# Side-chain swaps in a nanobody against a Pedobacter RidA family protein

The starting design is a 112-residue nanobody, modelled against a helix and neighbouring loops of a RidA family protein from Pedobacter.

Target: MKKISITAIAILFSIASYAQNLNDKPFSAFREAGGLIFLSGQVGVPAPSFDQEVNQVFEKINTILISAGSSMDKIITVTVYLKDFGQYAKFNTLYKNYFKPPFPSRTCIGIAHLPQKASVEITVTARK

Starting binder: EVQLVESGGGLVQAGGSLRLSCVASGILISDSLMAWYRQPPGNERDWVATIYDDKIYYADSVKGRFTVSRDNAKNTLYLQMNSLEPEDTATYYCWDVWDSIWGQGTLVTVSS

Predicted starting complex, target first:
Amino acid sequence: MKKISITAIAILFSIASYAQNLNDKPFSAFREAGGLIFLSGQVGVPAPSFDQEVNQVFEKINTILISAGSSMDKIITVTVYLKDFGQYAKFNTLYKNYFKPPFPSRTCIGIAHLPQKASVEITVTARK
Amino acid sequence: EVQLVESGGGLVQAGGSLRLSCVASGILISDSLMAWYRQPPGNERDWVATIYDDKIYYADSVKGRFTVSRDNAKNTLYLQMNSLEPEDTATYYCWDVWDSIWGQGTLVTVSS
């Protein structure tokens, strides 16, 4: 960032204004009710491969859950949105590495588009 | 477009302190879910702390020794690390969890 001779106040105003335009999300990372934690859907882009995209989704889910006082093993249900259903078998192979039996209930749906040109989006509900 | 730059790492003796900084651009850290992670040499990344909606969460291994804070005017996240132990040796990353953006990391080495 190049400093101009004008004061730090001008620089701070520009930074705050720029960041505000990019960060106005109309949803929460998670909400809690009735002993349950409901996560917003997570995408894993940017990522250099489908495998790493799936891993990043689960890293984000895990981070949100542990921050909320929960854990991956407390997930009750999973909804998976998958852009390329030809990846379904590969997805299942990757997916099972993130859970121990008994697995959560699951819906997996093929879709046309996801945010940020993602290939996969996953939402979960977990107990606290 | 979104960038996170960590700094403040270095060599410190056991029992010492360091303060890490993560300067963000392209996002407001006050509106994001931000996490600190660390990767010990030869190991996987470990969660250290999260700040979201003005609440701060810590891993048990660092609770009471590490403190997260932020300066919204500078769009900067901090990790104050006190009572450092050799087990705290790692590359420390800040992570914008919502945008899936990692910083490049800053190395902390704690000598005995």
């Amino acid at each position: 960032m190049k400093k101009i001779s004008i004061t730090a106040i001008a620089i701070l105003f520009s930074i705050a204004s720029y960041a505000q335009n990019l960060n106005d999300k109309p949803f929460s990372a998670f909400r809690e009710a009735g002993g349950l934690i409901f996560l917003s859907g997570q995408v894993g882009v940017p990522a250099p491969s489908f495998d790493q995209e799936v891993n990043q989704v689960f890293e984000k889910i895990n981070t949100i859950l542990i921050s909320a006082g929960s854990s991956m093993d407390k997930i009750i249900t999973v909804t998976v949105y998958l852009k390329d259903f030809g990846q379904y078998a590969k997805f299942n192979t990757l997916y099972k590495n993130y859970f121990k039996p008994p697995f959560p209930s699951r819906t997996c749906i093929g879709i046309a588009h996801l945010p940020q040109k993602a290939s996969v989006e996953i939402t979960v509900t977990a107990r606290k | 477009e979104v960038q996170l730059v960590e700094s403040g790492g270095g060599l410190v003796q056991a029992g010492g302190s360091l303060r890490l900084s993560c300067v963000a651009s392209g996002i407001l850290i006050s509106d994001s879910l931000m996490a600190w992670y660390r990767q010990p040499p030869g190991n996987e990344r470990d969660w250290v702390a999260t700040i979201y909606d003005d609440k701060i969460y810590y891993a048990d291994s660092v609770k009471g020794r590490f403190t997260v804070s932020r300066d919204n005017a500078k769009n900067t996240l901090y990790l104050q690390m006190n009572s450092l132990e050799p087990e705290d040796t790692a590359t420390y990353y800040c992570w914008d969890v919502w945008d899936s953006i990692w910083g490049q990391g800053t190395l902390v080495t704690v000598s005995s």

Numbering runs sequentially along each chain, without an antibody scheme. The binder's CDR3 lies over target Lys60 and Thr63 on the helix and reaches across to Lys25. CDR2 meets target Ala29, Phe30 and Ser67, CDR1 touches Asn23, and the framework leans on Thr63 and Ile66.

All structures and changes in binding here are predicted, and none is measured. Each candidate is built from, and compared with, the incumbent, meaning the best design so far.

## The helix face and its neighbouring loops

The first candidate swaps binder Tyr57 to Lys in CDR2 and Trp98 to Leu in CDR3. Tyr57 rests on target Ser67, while Trp98 lies against Lys25 and Ala29 and hydrogen-bonds to Lys60 through its backbone. Predicted binding is better than that of the starting design, so both swaps carry forward.

Leu98 keeps those contacts and adds target Ile64, while Lys57 shifts to Ile66. The smaller leucine may settle against the helix more easily, though either swap could be responsible.

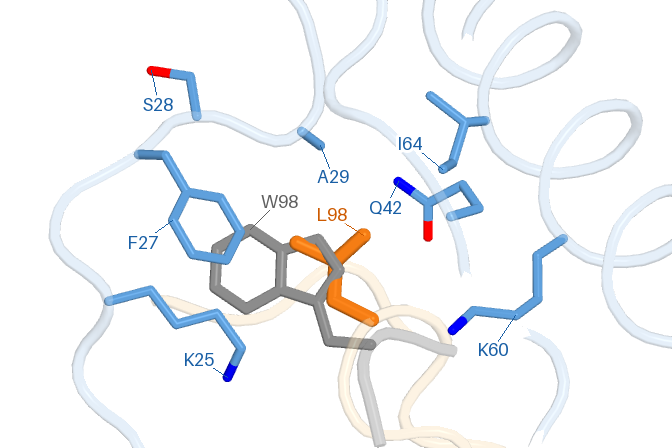
Trp98 to Leu, with the old side chain gray, the new one orange, and target residues including Lys25, Ala29 and Ile64 blue. These views use one predicted model apiece and draw its polar contacts as dashes; the discussion ignores those that don't recur across predictions.

In the binder's CDR1, Leu28 to Phe comes with Leu33 to Met. Leu28 only grazes target Asn21, whereas Leu33 sits on Ile64 and Ser67. This variant is expected to be less able to bind. Phe28 reaches target Ala19, Leu22 and Asn23, and Met33 keeps leucine's partners, so the contacts don't explain the loss.

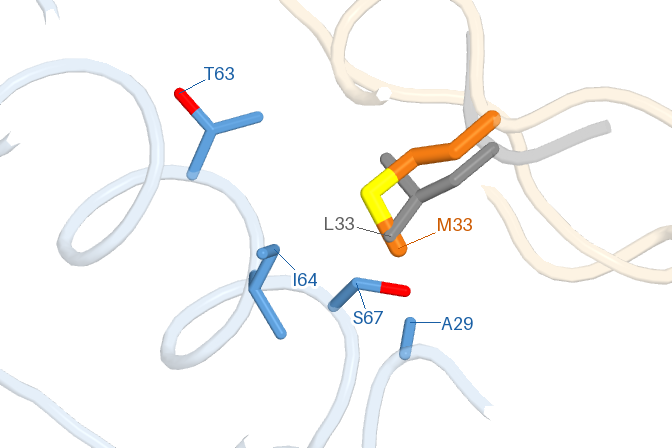
Leu33 to Met beside target Ala29, Thr63, Ile64 and Ser67.

Binder Thr50 to Asn changes a CDR2 residue that skims target Thr63, Ile66 and Ser67. For predicted binding, the swap is detrimental. Asn50 does hydrogen-bond to Ser67 and the backbone of Thr63, but polar groups must shed water to make such bonds, and these may not repay that cost.

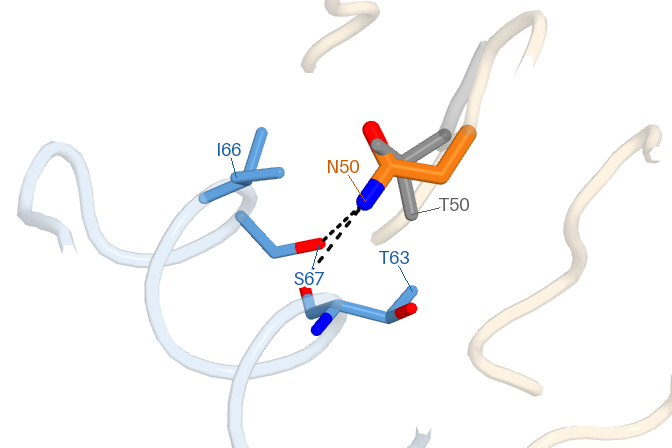
Thr50 to Asn facing target Thr63, Ile66 and Ser67.

Next, binder Leu28 to His is paired with Lys55 to Arg in CDR2. Leu28 brushes target Asn21, and Lys55 forms a salt bridge with Glu32 near the like-charged Lys128. Computed binding is better than the incumbent's, and both swaps stay.

His28 lies against target Asn23 and makes a backbone hydrogen bond to it. Arg55 retains both charged neighbours and adds packing on target Phe30. Arginine's flat guanidinium group suits an aromatic surface beside an acid, which may help, but its effect isn't isolated.

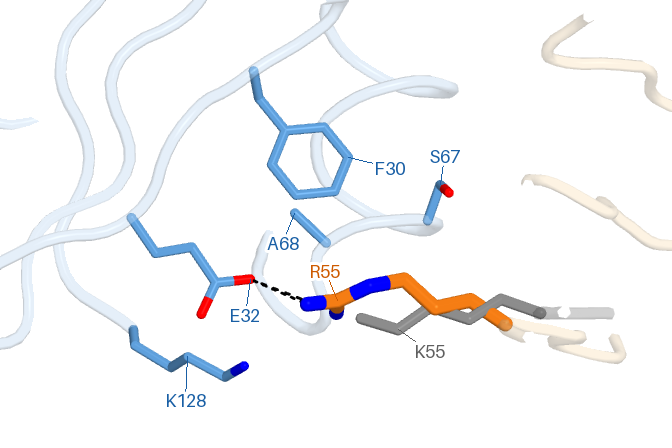
Lys55 to Arg near target Phe30, Glu32 and Lys128.

## CDR3 and the CDR1 rim

Binder Leu98 to Gln puts a polar side chain where leucine touches target Lys25, Ala29 and Ile64. The variant is predicted to be about as able to bind, and the incumbent keeps Leu98. Gln98 holds on to Ala29 and the backbone bond to Lys60, suggesting that leucine's other contacts are dispensable.

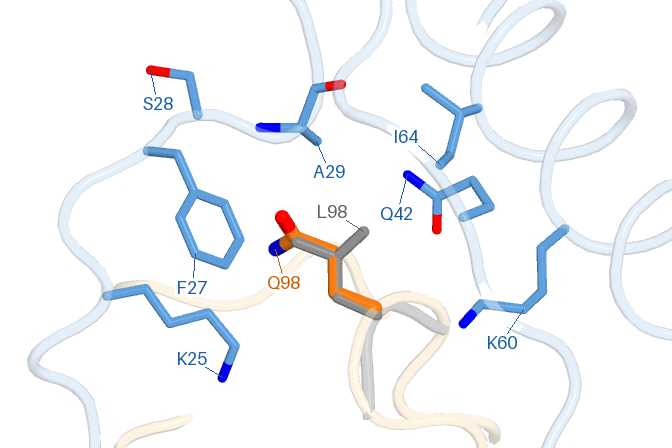
Leu98 to Gln among target Lys25, Ala29, Lys60 and Ile64.

Another candidate combines binder His28 to Thr with Leu98 to Tyr. His28 contacts target Asn23, and Leu98 spans Lys25, Ala29 and Ile64. The modelled effect on binding is detrimental.

Thr28 finds no lasting partner, and Tyr98 trades target Ala29 and Ile64 for Phe27. Taken with tryptophan, leucine and glutamine, this hints that position 98 prefers a medium side chain to a ring, though Thr28 may share the blame.

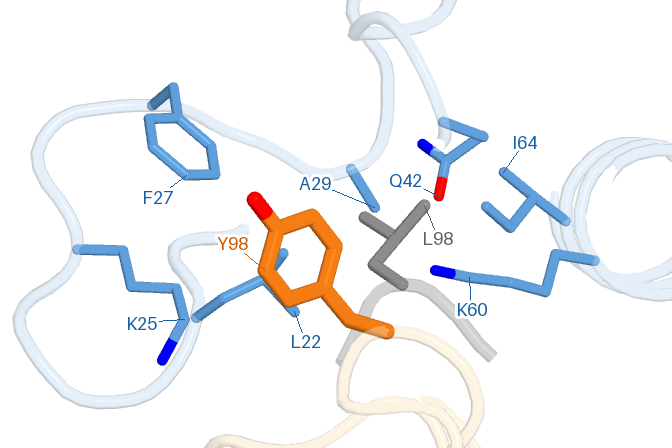
Leu98 to Tyr with target Lys25, Phe27, Ala29 and Ile64.

Binder Gly26 to Ser and Ile27 to Gly alter the start of CDR1, where Gly26 brushes target Asn21 and Leu22, and Ile27 rests on Asn23. Predicted binding is on par with the incumbent's, and neither swap is kept. Ser26 has no stable contact and Gly27 hardly reaches Asn23, so this rim probably contributes little.

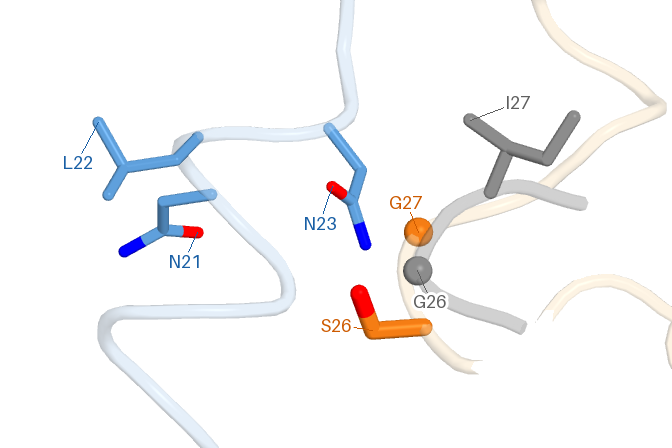
Gly26 to Ser and Ile27 to Gly by target Asn21, Leu22 and Asn23.

Binder Val97 to Trp enlarges a CDR3 residue nestled against target Lys60, Thr63 and Ile64. The swap is expected to leave the binder far less able to bind.

Trp97 points away from the helix, toward target Phe27, Ser28, Ala29, Ser40 and Gln42. Binder Leu98 loses Ala29 and its backbone bond to Lys60, and binder Trp95 loses Glu59. The indole apparently cannot fit valine's space and disturbs the surrounding loop.

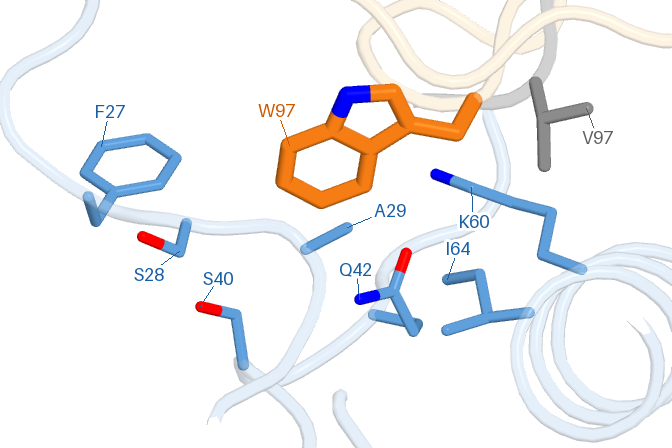
Val97 to Trp amid target Phe27, Ala29, Gln42, Lys60 and Ile64.

## Around target Phe30 and Ile64

Binder Tyr52 to Trp in CDR2 comes with Ser100 to Gly in CDR3. Tyr52 covers target Ala29 and Phe30, and Ser100 hydrogen-bonds to Lys60. For computed binding, the pair is strongly detrimental.

Trp52 retains only Phe30, binder Arg55 comes off that ring, and Gly100 gives up the hydrogen bond. Weakening two separate patches could account for the size of the drop.

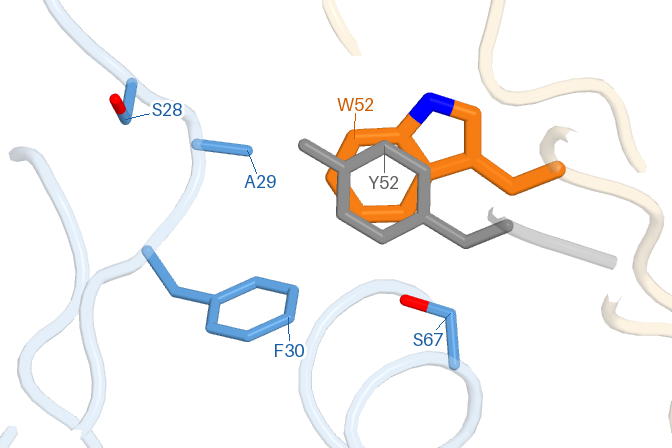
Tyr52 to Trp against target Ser28, Ala29, Phe30 and Ser67.

Binder Leu33 to Ile and Tyr52 to Ser change the residues lying on target Ile64 and on Ala29 and Phe30, respectively. Predicted binding is far worse than the incumbent's.

Ile33 touches Ile64 and Ser67, but Ser52 merely grazes Ser67. Binder Arg55 loses both Phe30 and its Glu32 salt bridge, turning to the backbone of Ser67, and Leu98 loses its bond to Lys60. The tyrosine ring plausibly helps position Arg55 as well as covering the target.

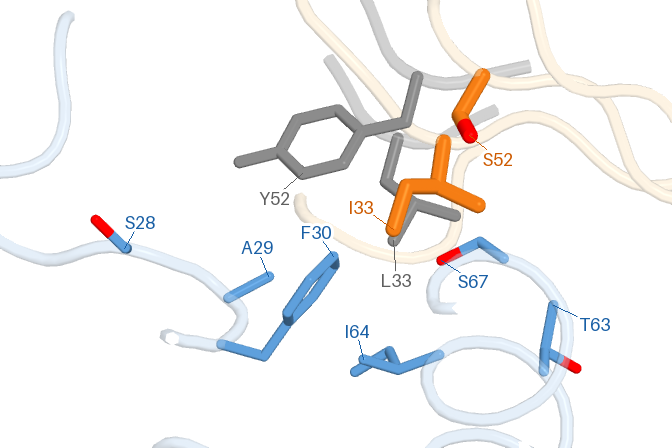
Leu33 to Ile and Tyr52 to Ser near target Ala29, Phe30, Ile64 and Ser67.

The next pairing is binder Gly26 to Leu with Leu33 to Lys. Gly26 skims target Asn21 and Leu22, while Leu33 presses on Ile64. This variant is predicted to be much less able to bind. The model cannot place it reliably, so its contacts are unknown. Burying a charge against Ile64 is a reasonable suspect, although Leu26 may also matter.

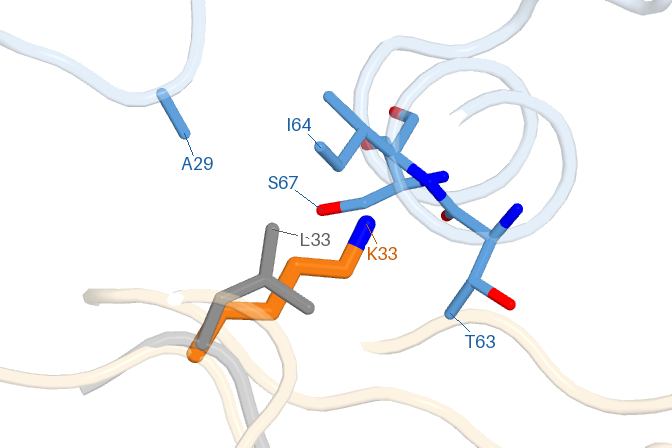
Leu33 to Lys, overlaid on the incumbent's pose, with target Ala29, Thr63, Ile64 and Ser67.

## The target's Val45 and Ala29 loops

Binder Ser100 to Asn replaces the hydroxyl side chain at a position that hydrogen-bonds to target Lys60. As far as predicted binding goes, the swap is beneficial, and this candidate becomes the incumbent.

Asn100 lies against Lys60 and hydrogen-bonds to the backbone of target Val45. Serine makes that backbone bond in the starting design too, so the longer amide may simply span the gap with better geometry.

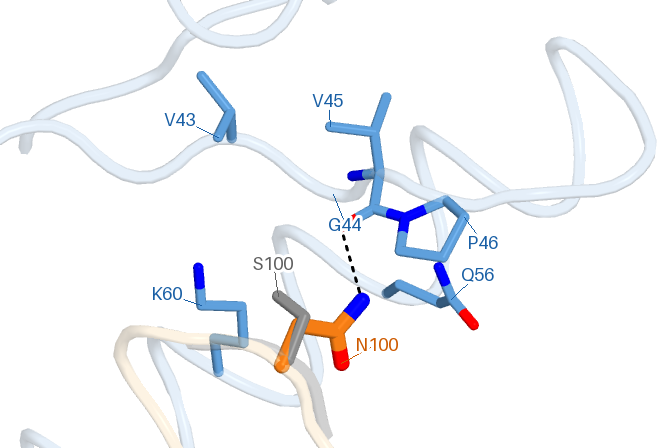
Ser100 to Asn beside target Val45, Pro46, Gln56 and Lys60.

Binder Tyr52 to Thr is then combined with Asn100 to Ser. In this incumbent, Tyr52 covers target Ala29 and Phe30 and hydrogen-bonds to the Ala29 backbone, while Asn100 bridges Val45 and Lys60. Modelled binding is far worse than the incumbent's.

Ser100 bonds to both Val45 and Lys60, but Thr52 only brushes Ser67, and binder Arg55 again loses Phe30. Returning to serine presumably costs something, with the missing ring likely adding to the damage.

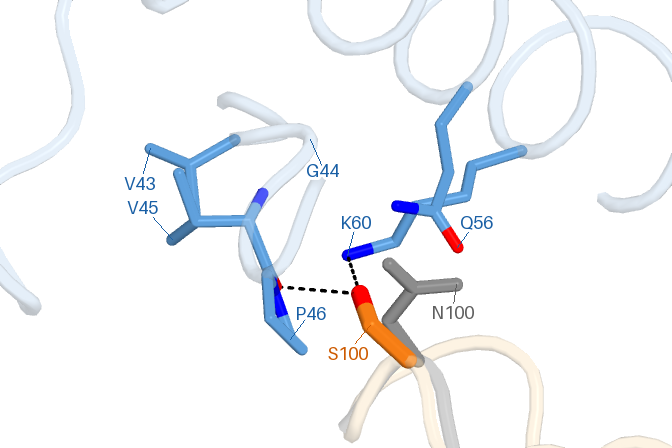
Asn100 to Ser with target Val45, Pro46, Gln56 and Lys60.

Binder Tyr52 to Phe removes just the hydroxyl from the ring on target Ala29 and Phe30. The variant is expected to be less able to bind. Phe52 keeps Phe30 but loses both the packing and the hydrogen bond at Ala29. Since this swap comes alone, it is the clearest sign that the hydroxyl matters, perhaps by holding the ring in place.

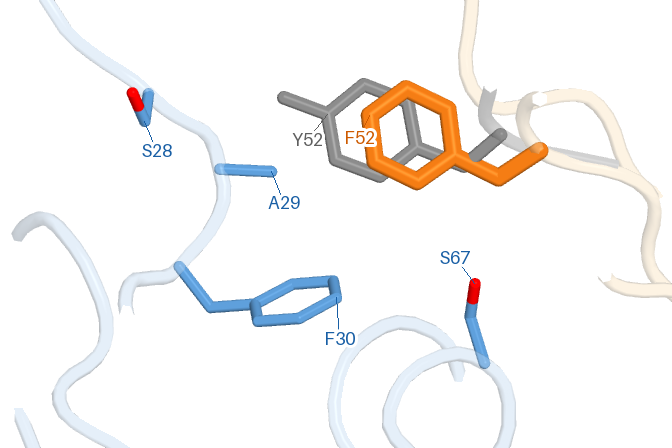
Tyr52 to Phe next to target Ser28, Ala29, Phe30 and Ser67.

## The helix centre and the flanks

Binder Ala35 to Leu accompanies Val97 to Thr. Ala35, in CDR1, scarcely reaches target Thr63, and Val97 sits on Lys60, Thr63 and Ile64. The computed effect on binding is strongly detrimental.

Leu35 now presses on Thr63, binder Tyr37 loses its hydrogen bond to that residue, and Thr97 loses Ile64. Crowding at position 35, added polarity in valine's snug nonpolar site, or both could be responsible.

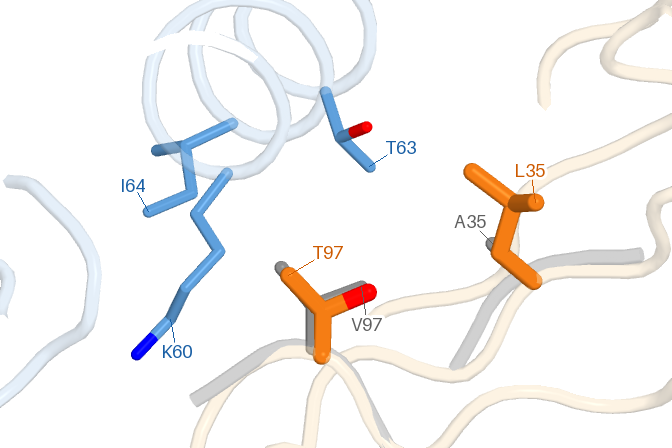
Ala35 to Leu and Val97 to Thr facing target Lys60, Thr63 and Ile64.

Binder His28 to Asp places an acid where histidine, in the current incumbent, only lightly touches target Asn23 and Asp24. Predicted binding is on par with the incumbent's, so His28 stays. Asp28 makes a backbone hydrogen bond to Asn23, as leucine, phenylalanine and histidine do in other models, which suggests that this contact needs no particular side chain.

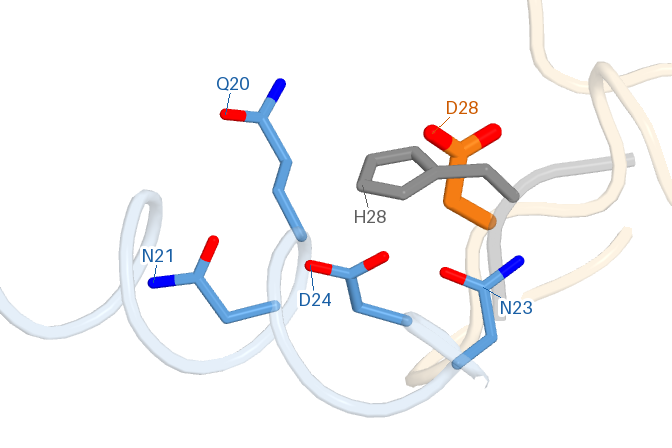
His28 to Asp near target Gln20, Asn21, Asn23 and Asp24.

Binder Tyr52 to His is paired with Asn100 to Leu. Tyr52 engages target Ala29 and Phe30, and Asn100 engages Val45 and Lys60. This variant is predicted to be less able to bind.

His52 makes only glancing contacts. Leu100 lies against target Gly44, Val45, Gln56 and Lys60 but lacks the bond to the Val45 backbone. The added packing apparently cannot make up for what the two positions lose.

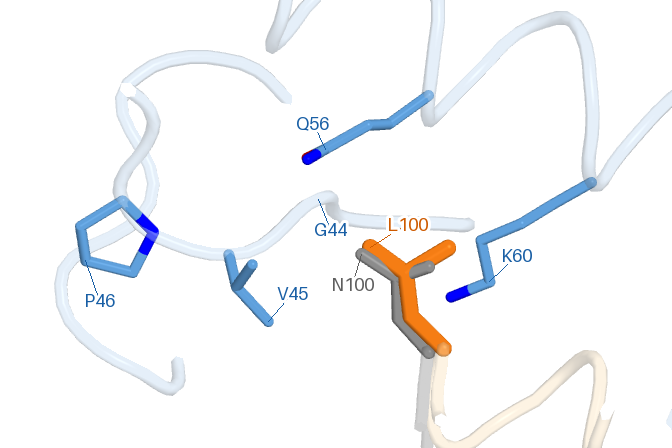
Asn100 to Leu among target Gly44, Val45, Gln56 and Lys60.

## The whole interface

The best design overall carries Leu28 to His, Lys55 to Arg, Tyr57 to Lys, Trp98 to Leu and Ser100 to Asn. Its predicted binding is far better than the starting design's, and its interface is modelled with confidence.

Final binder: EVQLVESGGGLVQAGGSLRLSCVASGIHISDSLMAWYRQPPGNERDWVATIYDDRIKYADSVKGRFTVSRDNAKNTLYLQMNSLEPEDTATYYCWDVLDNIWGQGTLVTVSS

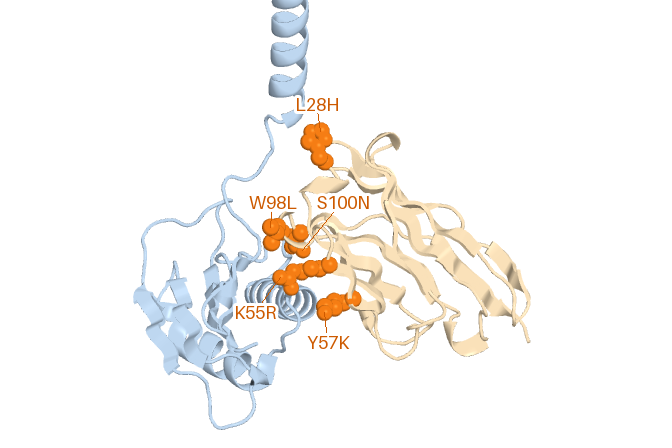
The final complex, with the target pale blue, the binder pale orange, and side chains that differ from the start as orange spheres.

Along the target helix, the predictions favor compact nonpolar binder residues, with Val97 and Leu33 on Ile64 and a small residue at position 35. Binder Tyr37, Trp47 and Trp95 surround them, and binder Arg45 and Asp99 form salt bridges with target Glu59 and Lys25, though no swap tests these five. Position 98 appears to suit a medium side chain, leucine or glutamine, with its backbone bonded to target Lys60.

Beside the helix, the predictions favor binder Tyr52, whose ring and hydroxyl together serve target Ala29 and Phe30, and Asn100, which reaches the Val45 backbone. Binder Arg55 on Phe30 and Glu32, and Lys57 on Ile66, are supported only as members of paired swaps. The rim at binder positions 26 to 28 looks fairly tolerant.

The predictions argue against replacing Tyr52, adding bulk at position 97 or putting asparagine at 50. Less certainly, they disfavor charge at 33, crowding at 35, polarity at 97 and large rings at 98. Extra contacts alone are a poor guide here, since several candidates gain them and still lose predicted binding.